The surface this antibody Fv covers is mostly loops and strands, with a short helical stretch, and it mixes charged side chains with threonines, alanines and exposed backbone. It belongs to a peptidase S24/S26A/S26B/S26C domain-containing protein from Hyphomicrobiales.

Target sequence: MRPVYRPGDIVVVSPAASLRKGDRVIVKTREGEVLAKELVRRTTRAVELRSLNPEYEDRSLSAADVLWIARIIWASQ

Starting Fv: VH: EVQLVQSGAEVKKPGESLKISCQAFGYNITDYFTEWIRQMPGQGLEWIGLILLHLGIINYNENFKGQATLSADKSSSTAYLQWSSLKASDTAMYFCAREGNHKVISNYFAYWGQGTMVTVSS VL: DVVMTQTPLSLPVTPGEPASISCTSGQSLQESDGFNSLHWYLQKPGQSPKLLIYKISNRYSGVPDRFSGSGSGTDFTLKISRVEAEDVGVYFCSQGDGDSSTFGQGTKLEIK

This is the structural model for those sequences.
Amino acid sequence: MRPVYRPGDIVVVSPAASLRKGDRVIVKTREGEVLAKELVRRTTRAVELRSLNPEYEDRSLSAADVLWIARIIWASQ
Amino acid sequence: EVQLVQSGAEVKKPGESLKISCQAFGYNITDYFTEWIRQMPGQGLEWIGLILLHLGIINYNENFKGQATLSADKSSSTAYLQWSSLKASDTAMYFCAREGNHKVISNYFAYWGQGTMVTVSS
Amino acid sequence: DVVMTQTPLSLPVTPGEPASISCTSGQSLQESDGFNSLHWYLQKPGQSPKLLIYKISNRYSGVPDRFSGSGSGTDFTLKISRVEAEDVGVYFCSQGDGDSSTFGQGTKLEIK
């Protein structure tokens, strides 16, 4: 069962770590939205994200709307 | 007002290199893909590649890998196309273009530079 | 690689007549993918290409309503309901695939 991240949870991310399909990631959008999702697919133009809670919507984002993306390497649960 | 302004026409000899500039006005060049397209005289359009500076994304048409190099400079809001070891068959109009909308997946070119004519002859 | 095929390559038209340009993709396009779609550009003589239609049927800002796009799967059409002298130029379709872009060969529309 995949972990669900809540407001107030603490995560550690690695900006230097390479991203691969299936990694858990934090994505910040240009409008300031912060997403904790699973990386499904990355093309040059887009990032496809799966919700860590299957009851929530998956997301497809333009790469240009991504302010930064980093792999989660630790979380306080 | 969004505008892309390219450097002027160039006449080159075979074996020389090329560096074309594309200066962005009305927006921050790091926020959007900048894409490059060329058009040989009397012919159609060829996609060369793209760059998105803030994520360090660069991708090339396979046919031009090893010849084309894309870069950008945030402080001058300028993208660059470099072309190594020019051949006569590289004679073309070179365009920079910007995608339409960074909030949605946008694989169309809404804004175009005026073009830079490059003539490669002996 | 995806091949985009346009027909006709040359289209002489009398002003006021309709015109139709076809674009066939070697790979089926699906709107639900979000990565693949088809777009149309006009390059007037001596000018840079300009966007006319994006994502099959959406007219770009400032494009007259005599231009329309349609199609699905592999077959797409640009229509001009009444051709005007200012419509002269070369029309290109294009497709993106998430990593790259490809253009059709172009259709030269001219007044006969």

All structures and outcomes here are model predictions, with no experiment behind them. H: and L: mark the binder's heavy and light chains, unprefixed residues are the target's, and numbering is sequential along each chain.

## Mutant 1

With H:Val104→Leu + L:Phe35→Tyr + L:Asp99→Leu + L:Ser101→Ala, predicted affinity falls sharply from the starting design, our first baseline. Originally L:Phe35 rests against Arg41, Thr43 and Ala46, L:Asp99 hydrogen-bonds to Thr44 and L:Ser101 to Arg45, while H:Val104 grazes Ser62. Losing the two polar side chains may be the cause, but the mutant has no reliable pose to check.

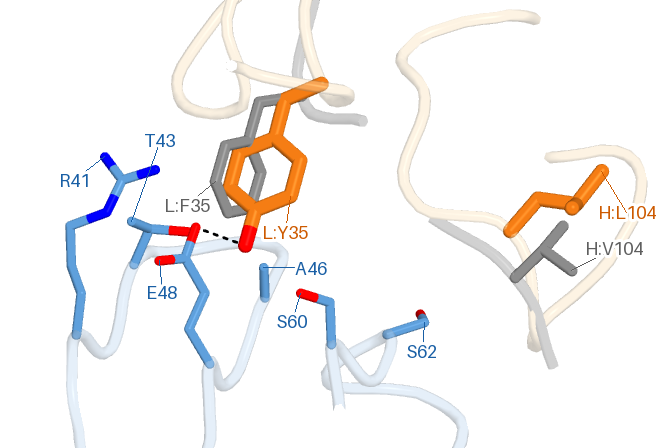
L:Phe35→Tyr and H:Val104→Leu near Arg41, Thr43, Ala46 and Ser62, with old side chains gray, new ones orange and target residues blue. Throughout, dashed lines are the polar contacts of just the one model drawn; only those that persist from model to model count as bonds in the text.

## Mutant 2

L:Asp99→Leu alone is predicted to be strongly deleterious. This CDR-L3 aspartate hydrogen-bonds to both the side chain and backbone of Thr44. A leucine side chain can do neither, which plausibly explains why the complex no longer models convincingly.

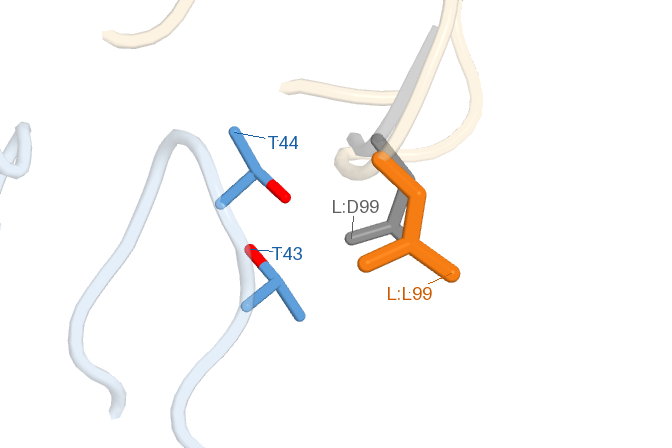
L:Asp99→Leu beside Thr43 and Thr44.

## Mutant 3

H:Asn59→Asp + H:Lys103→Gln + L:Asp99→Glu + L:Ser100→Tyr sends computed binding far down. Glutamine cannot keep H:Lys103's salt bridge to Glu31, and glutamate may be too long for the Thr44 bonds. H:Asn59 only brushes Thr44, and L:Ser100 holds Arg45 through its backbone. With the new pose uncertain, no single edit can be blamed.

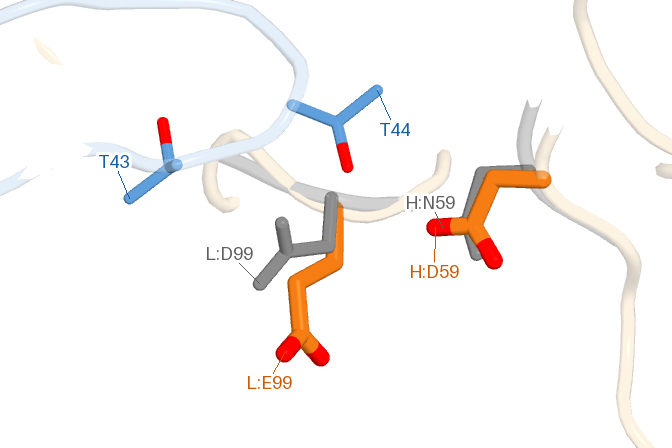
L:Asp99→Glu and H:Asn59→Asp, overlaid on the baseline pose near Thr43 and Thr44.

## Mutant 4

For H:Leu52→Ile + H:Asn107→Asp + L:Asp99→Thr, predicted binding is greatly reduced. In the baseline, H:Leu52 covers Ala63 and Ala64, and H:Asn107 lies against Arg45. An aspartate beside that arginine looks attractive, but it comes with altered branching at H:52 and loss of the carboxylate facing Thr44, and no dependable pose emerges.

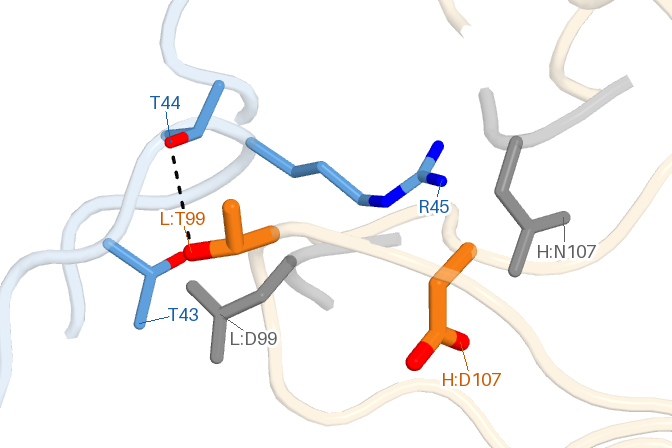
L:Asp99→Thr and H:Asn107→Asp with Thr43, Thr44 and Arg45.

## Mutant 5

H:Phe33→Val + L:Gly98→Tyr + L:Asp99→Asn is far inferior by the score. H:Phe33 spans Thr44, Arg45, Ala63 and Ala64, while L:Gly98's backbone hydrogen-bonds along Thr43–Arg45. Valine may leave a gap and tyrosine may crowd that close approach, though the mutant cannot be placed with confidence.

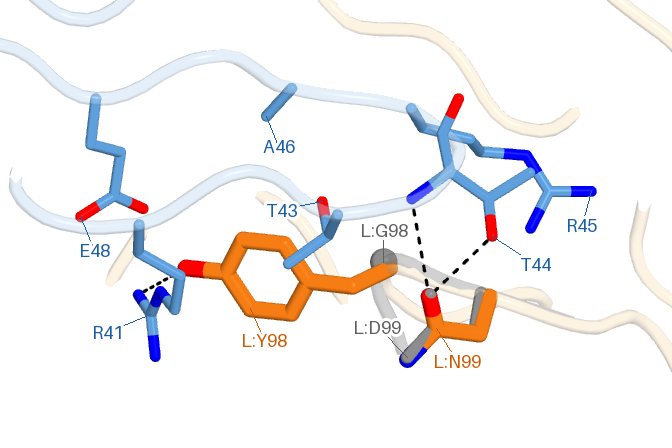
L:Gly98→Tyr and L:Asp99→Asn facing Arg41 and Thr43–Ala46.

## Mutant 6

H:His54→Gly leaves predicted binding essentially unchanged, and the baseline stays. The CDR-H2 histidine touches Ala64 and hydrogen-bonds to Arg30 and the Val66 backbone. Glycine makes no lasting contact, and H:Leu52 and H:His102 also lose contacts along Ser62–Ala64. Apparently these interactions add little net benefit.

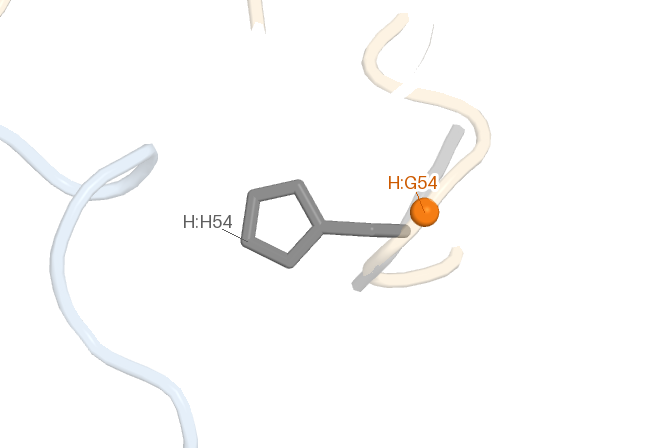
H:His54→Gly, with the old binder overlaid on the new pose and no target residue near enough to draw.

## Mutant 7

After H:Leu50→Ser, computed binding goes down. Leucine sits against Thr44 and Arg45, which the smaller serine hardly reaches. Arg45 also loses its hydrogen bonds to L:Ser100 and L:Ser101, suggesting that leucine helps position it for the light chain. Elsewhere, H:His54 releases Arg30 and L:Asp33 approaches the like-charged Glu48.

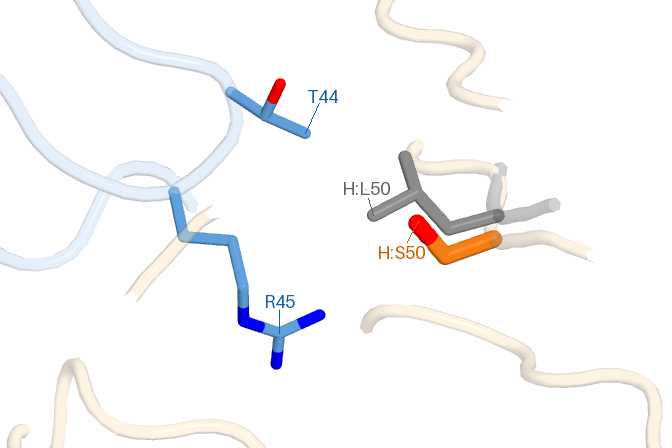
H:Leu50→Ser next to Thr44 and Arg45.

## Mutant 8

H:Lys103→Tyr makes predicted affinity fall steeply. This CDR-H3 lysine lies along Glu31 and forms a salt bridge with it. Neutral tyrosine yields no trustworthy pose, so the charge pair probably matters, although the ring's bulk could also interfere.

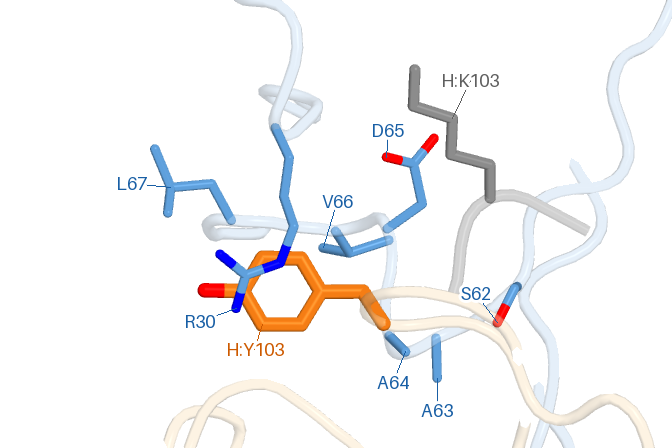
H:Lys103→Tyr overlaid on the baseline pose, with Arg30 and Ser62–Leu67.

## Mutant 9

The combination H:Leu50→Arg + H:Ser106→Gly + L:Phe35→Leu + L:Gly98→Phe is predicted to be highly deleterious. Its placement is unresolved, but arginine would put positive charge where leucine meets Arg45, and phenylalanine would add bulk where glycine pairs with the target backbone. Removing L:Phe35's ring and H:Ser106's faint Arg45 contact cannot be judged separately.

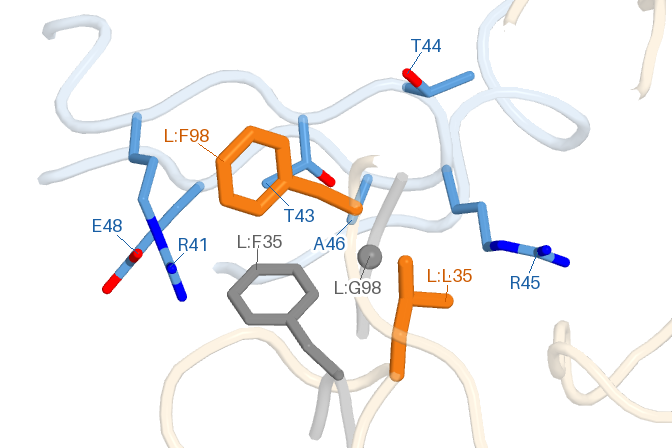
L:Phe35→Leu and L:Gly98→Phe overlaid on the baseline pose near Arg41, Thr43–Ala46 and Glu48.

## Mutant 10

With H:Phe33→Ala, predicted binding is severely reduced. The CDR-H1 ring bridges the Thr44–Arg45 loop and the helical Ala63–Ala64 pair. A methyl group probably leaves that space unfilled, and no credible complex is found.

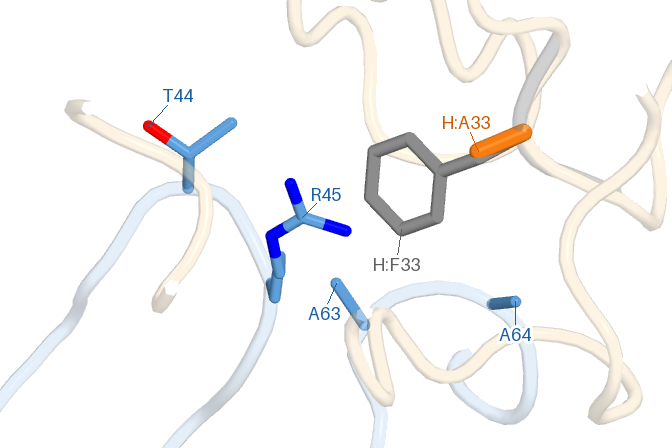
H:Phe33→Ala overlaid on the baseline pose among Thr44, Arg45, Ala63 and Ala64.

## Mutant 11

With H:His102→Arg, predicted affinity rises, and this becomes the baseline. Arginine keeps histidine's Ala64 contact and backbone hydrogen bond to Ser62, and trades a backbone bond with Asp65 for packing against Asp65 and Arg30. Its longer reach seems to outweigh the like charge of Arg30. Nearby, H:His54 swaps its earlier contacts for a bond to the Leu67 backbone, and H:Leu55 reaches Ala63.

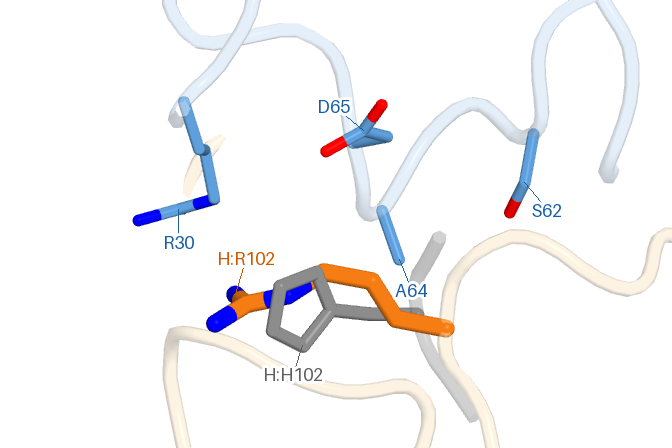
H:His102→Arg with Arg30, Ser62, Ala64 and Asp65.

## Mutant 12

H:Phe33→Met + H:Leu52→Phe + L:Gly98→Asp is markedly inferior by the score. Both original heavy-chain residues fit against Ala63 and Ala64, and L:Gly98 pairs with the Arg45 backbone. Reshaped packing or a side chain at the glycine could each spoil the fit, but the pose is too uncertain to tell.

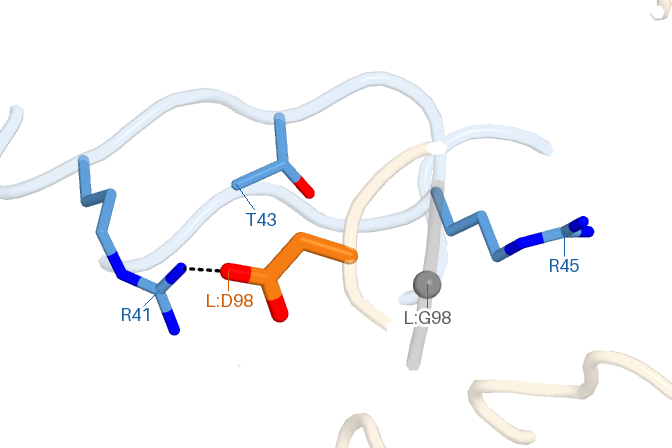
L:Gly98→Asp near Arg41, Thr43 and Arg45.

## Mutant 13

For H:Thr30→Ile + H:Phe33→Trp + H:Val104→Tyr + H:Ser106→His, computed binding goes down a long way. Tryptophan keeps phenylalanine's partners and adds Thr44, while H:30 and H:106 remain marginal. H:Tyr104 loses valine's backbone hydrogen bond to Arg45, but L:Gly98 gains one to Thr44. These contacts do not explain so large a drop.

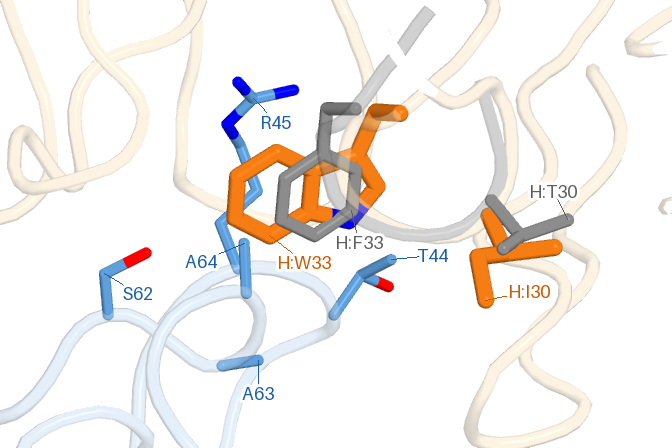
H:Phe33→Trp and H:Thr30→Ile with Thr44, Arg45 and Ser62–Ala64.

## Mutant 14

H:Leu50→Phe + H:Arg102→Tyr + L:Gly98→Leu is predicted to be deleterious. Both new rings keep their predecessors' packing partners, and tyrosine removes the like-charge pairing with Arg30. However, L:Leu98 exchanges the Arg45 backbone bond for contacts with Thr43 and Thr44, H:Asp31's salt bridge to Arg30 gives way to a backbone hydrogen bond, and L:Phe35 leaves Ala46. Any of these could contribute.

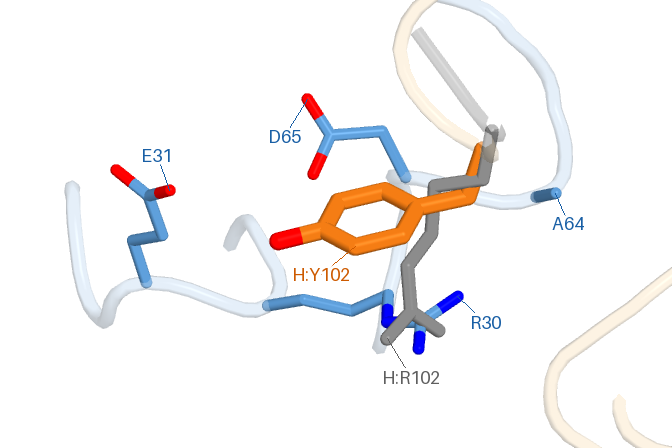
H:Arg102→Tyr beside Arg30, Glu31, Ala64 and Asp65.

## Mutant 15

H:Phe33→His + H:Leu55→Asn + L:Asp33→Asn is predicted to be beneficial, and all three edits enter the baseline. Histidine preserves ring packing against Arg45, Ala63 and Ala64 while hydrogen-bonding to the Thr44 backbone. H:Asn55 replaces nonpolar contact with bonds to the Ala63 and Val66 backbone, and L:Asn33 bonds to Ser60, which aspartate only skimmed.

CDR-L3 also gains backbone bonds to Thr44 and Arg45, although H:His54 loses Leu67 and H:Ile105 loses Leu61 and Ser62. Satisfying exposed polar groups is a likely shared explanation.

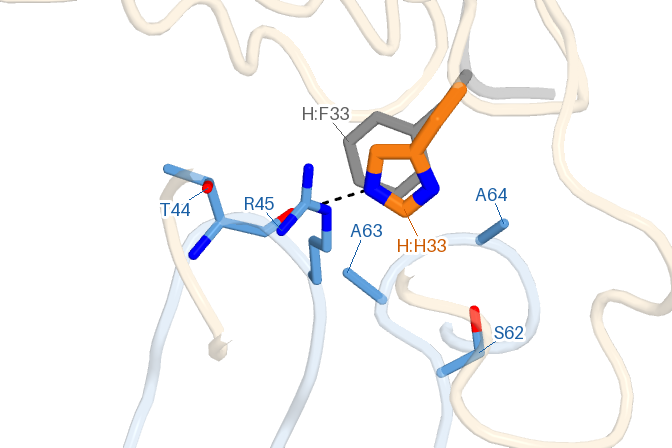
H:Phe33→His among Thr44, Arg45 and Ser62–Ala64.

## Mutant 16

With H:Asp31→Glu + H:Asn107→Thr + L:Phe35→Leu + L:Asp97→Thr, computed binding goes up, and the set is kept. H:Glu31 retains the Arg30 salt bridge, H:Thr107 the packing against Arg45, and L:Thr97 the backbone bond to Arg45. L:Leu35 gives up most of phenylalanine's contact, merely grazing Ala46 and Glu48. Meanwhile H:His54 recovers Leu67 and H:Ile105 recovers Leu61 and Ser62, so the gain may reflect better overall seating, with no one edit isolated.

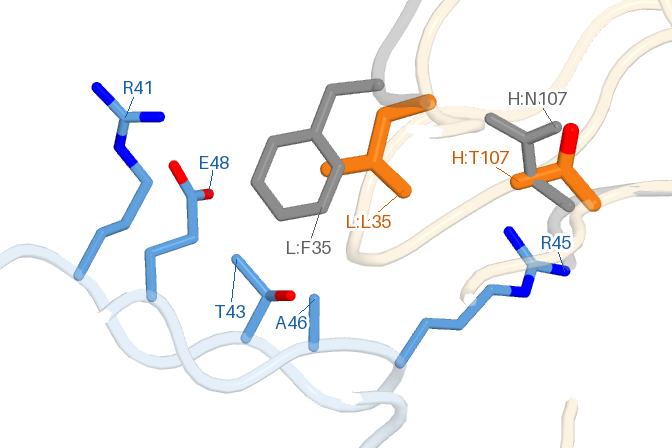
L:Phe35→Leu and H:Asn107→Thr near Arg41, Thr43, Arg45, Ala46 and Glu48.

## What the target wants

Mutant 16, which also carries the edits of mutants 11 and 15, is the best design. Its predicted binding is greatly improved over the start, and its interface is modelled with moderate confidence.

Final Fv: VH: EVQLVQSGAEVKKPGESLKISCQAFGYNITEYHTEWIRQMPGQGLEWIGLILLHNGIINYNENFKGQATLSADKSSSTAYLQWSSLKASDTAMYFCAREGNRKVISTYFAYWGQGTMVTVSS VL: DVVMTQTPLSLPVTPGEPASISCTSGQSLQESNGLNSLHWYLQKPGQSPKLLIYKISNRYSGVPDRFSGSGSGTDFTLKISRVEAEDVGVYFCSQGTGDSSTFGQGTKLEIK

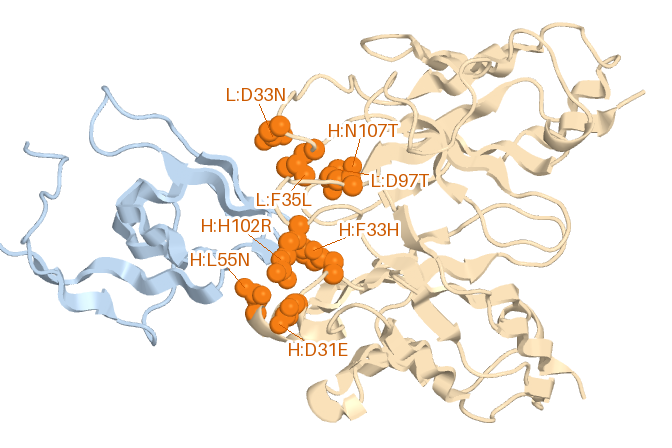
The final complex, with the target pale blue, the binder pale orange and side chains that differ from the start as orange spheres.

The predictions favor a close grip on Thr43–Arg45. That means aspartate at L:99 for hydrogen bonds, leucine at H:50 for packing, and probably glycine at L:98, whose replacements all come in losing combinations. H:Glu35 forms a salt bridge with Arg45 but is untested. At H:33, a single ring appears to suit the space between loop and helix, with histidine offering a hydrogen bond too.

Around that core, they favor lysine at H:103 opposite Glu31 and arginine at H:102 across Arg30 and Ala64. An acid at H:31 and asparagines at H:55 and L:33 also fit, on evidence from combined edits only, while H:His54 looks dispensable in the starting context. They argue against shrinking H:33 or H:50 to a small side chain, removing the positive charge at H:103, or putting a hydrophobic residue at L:99.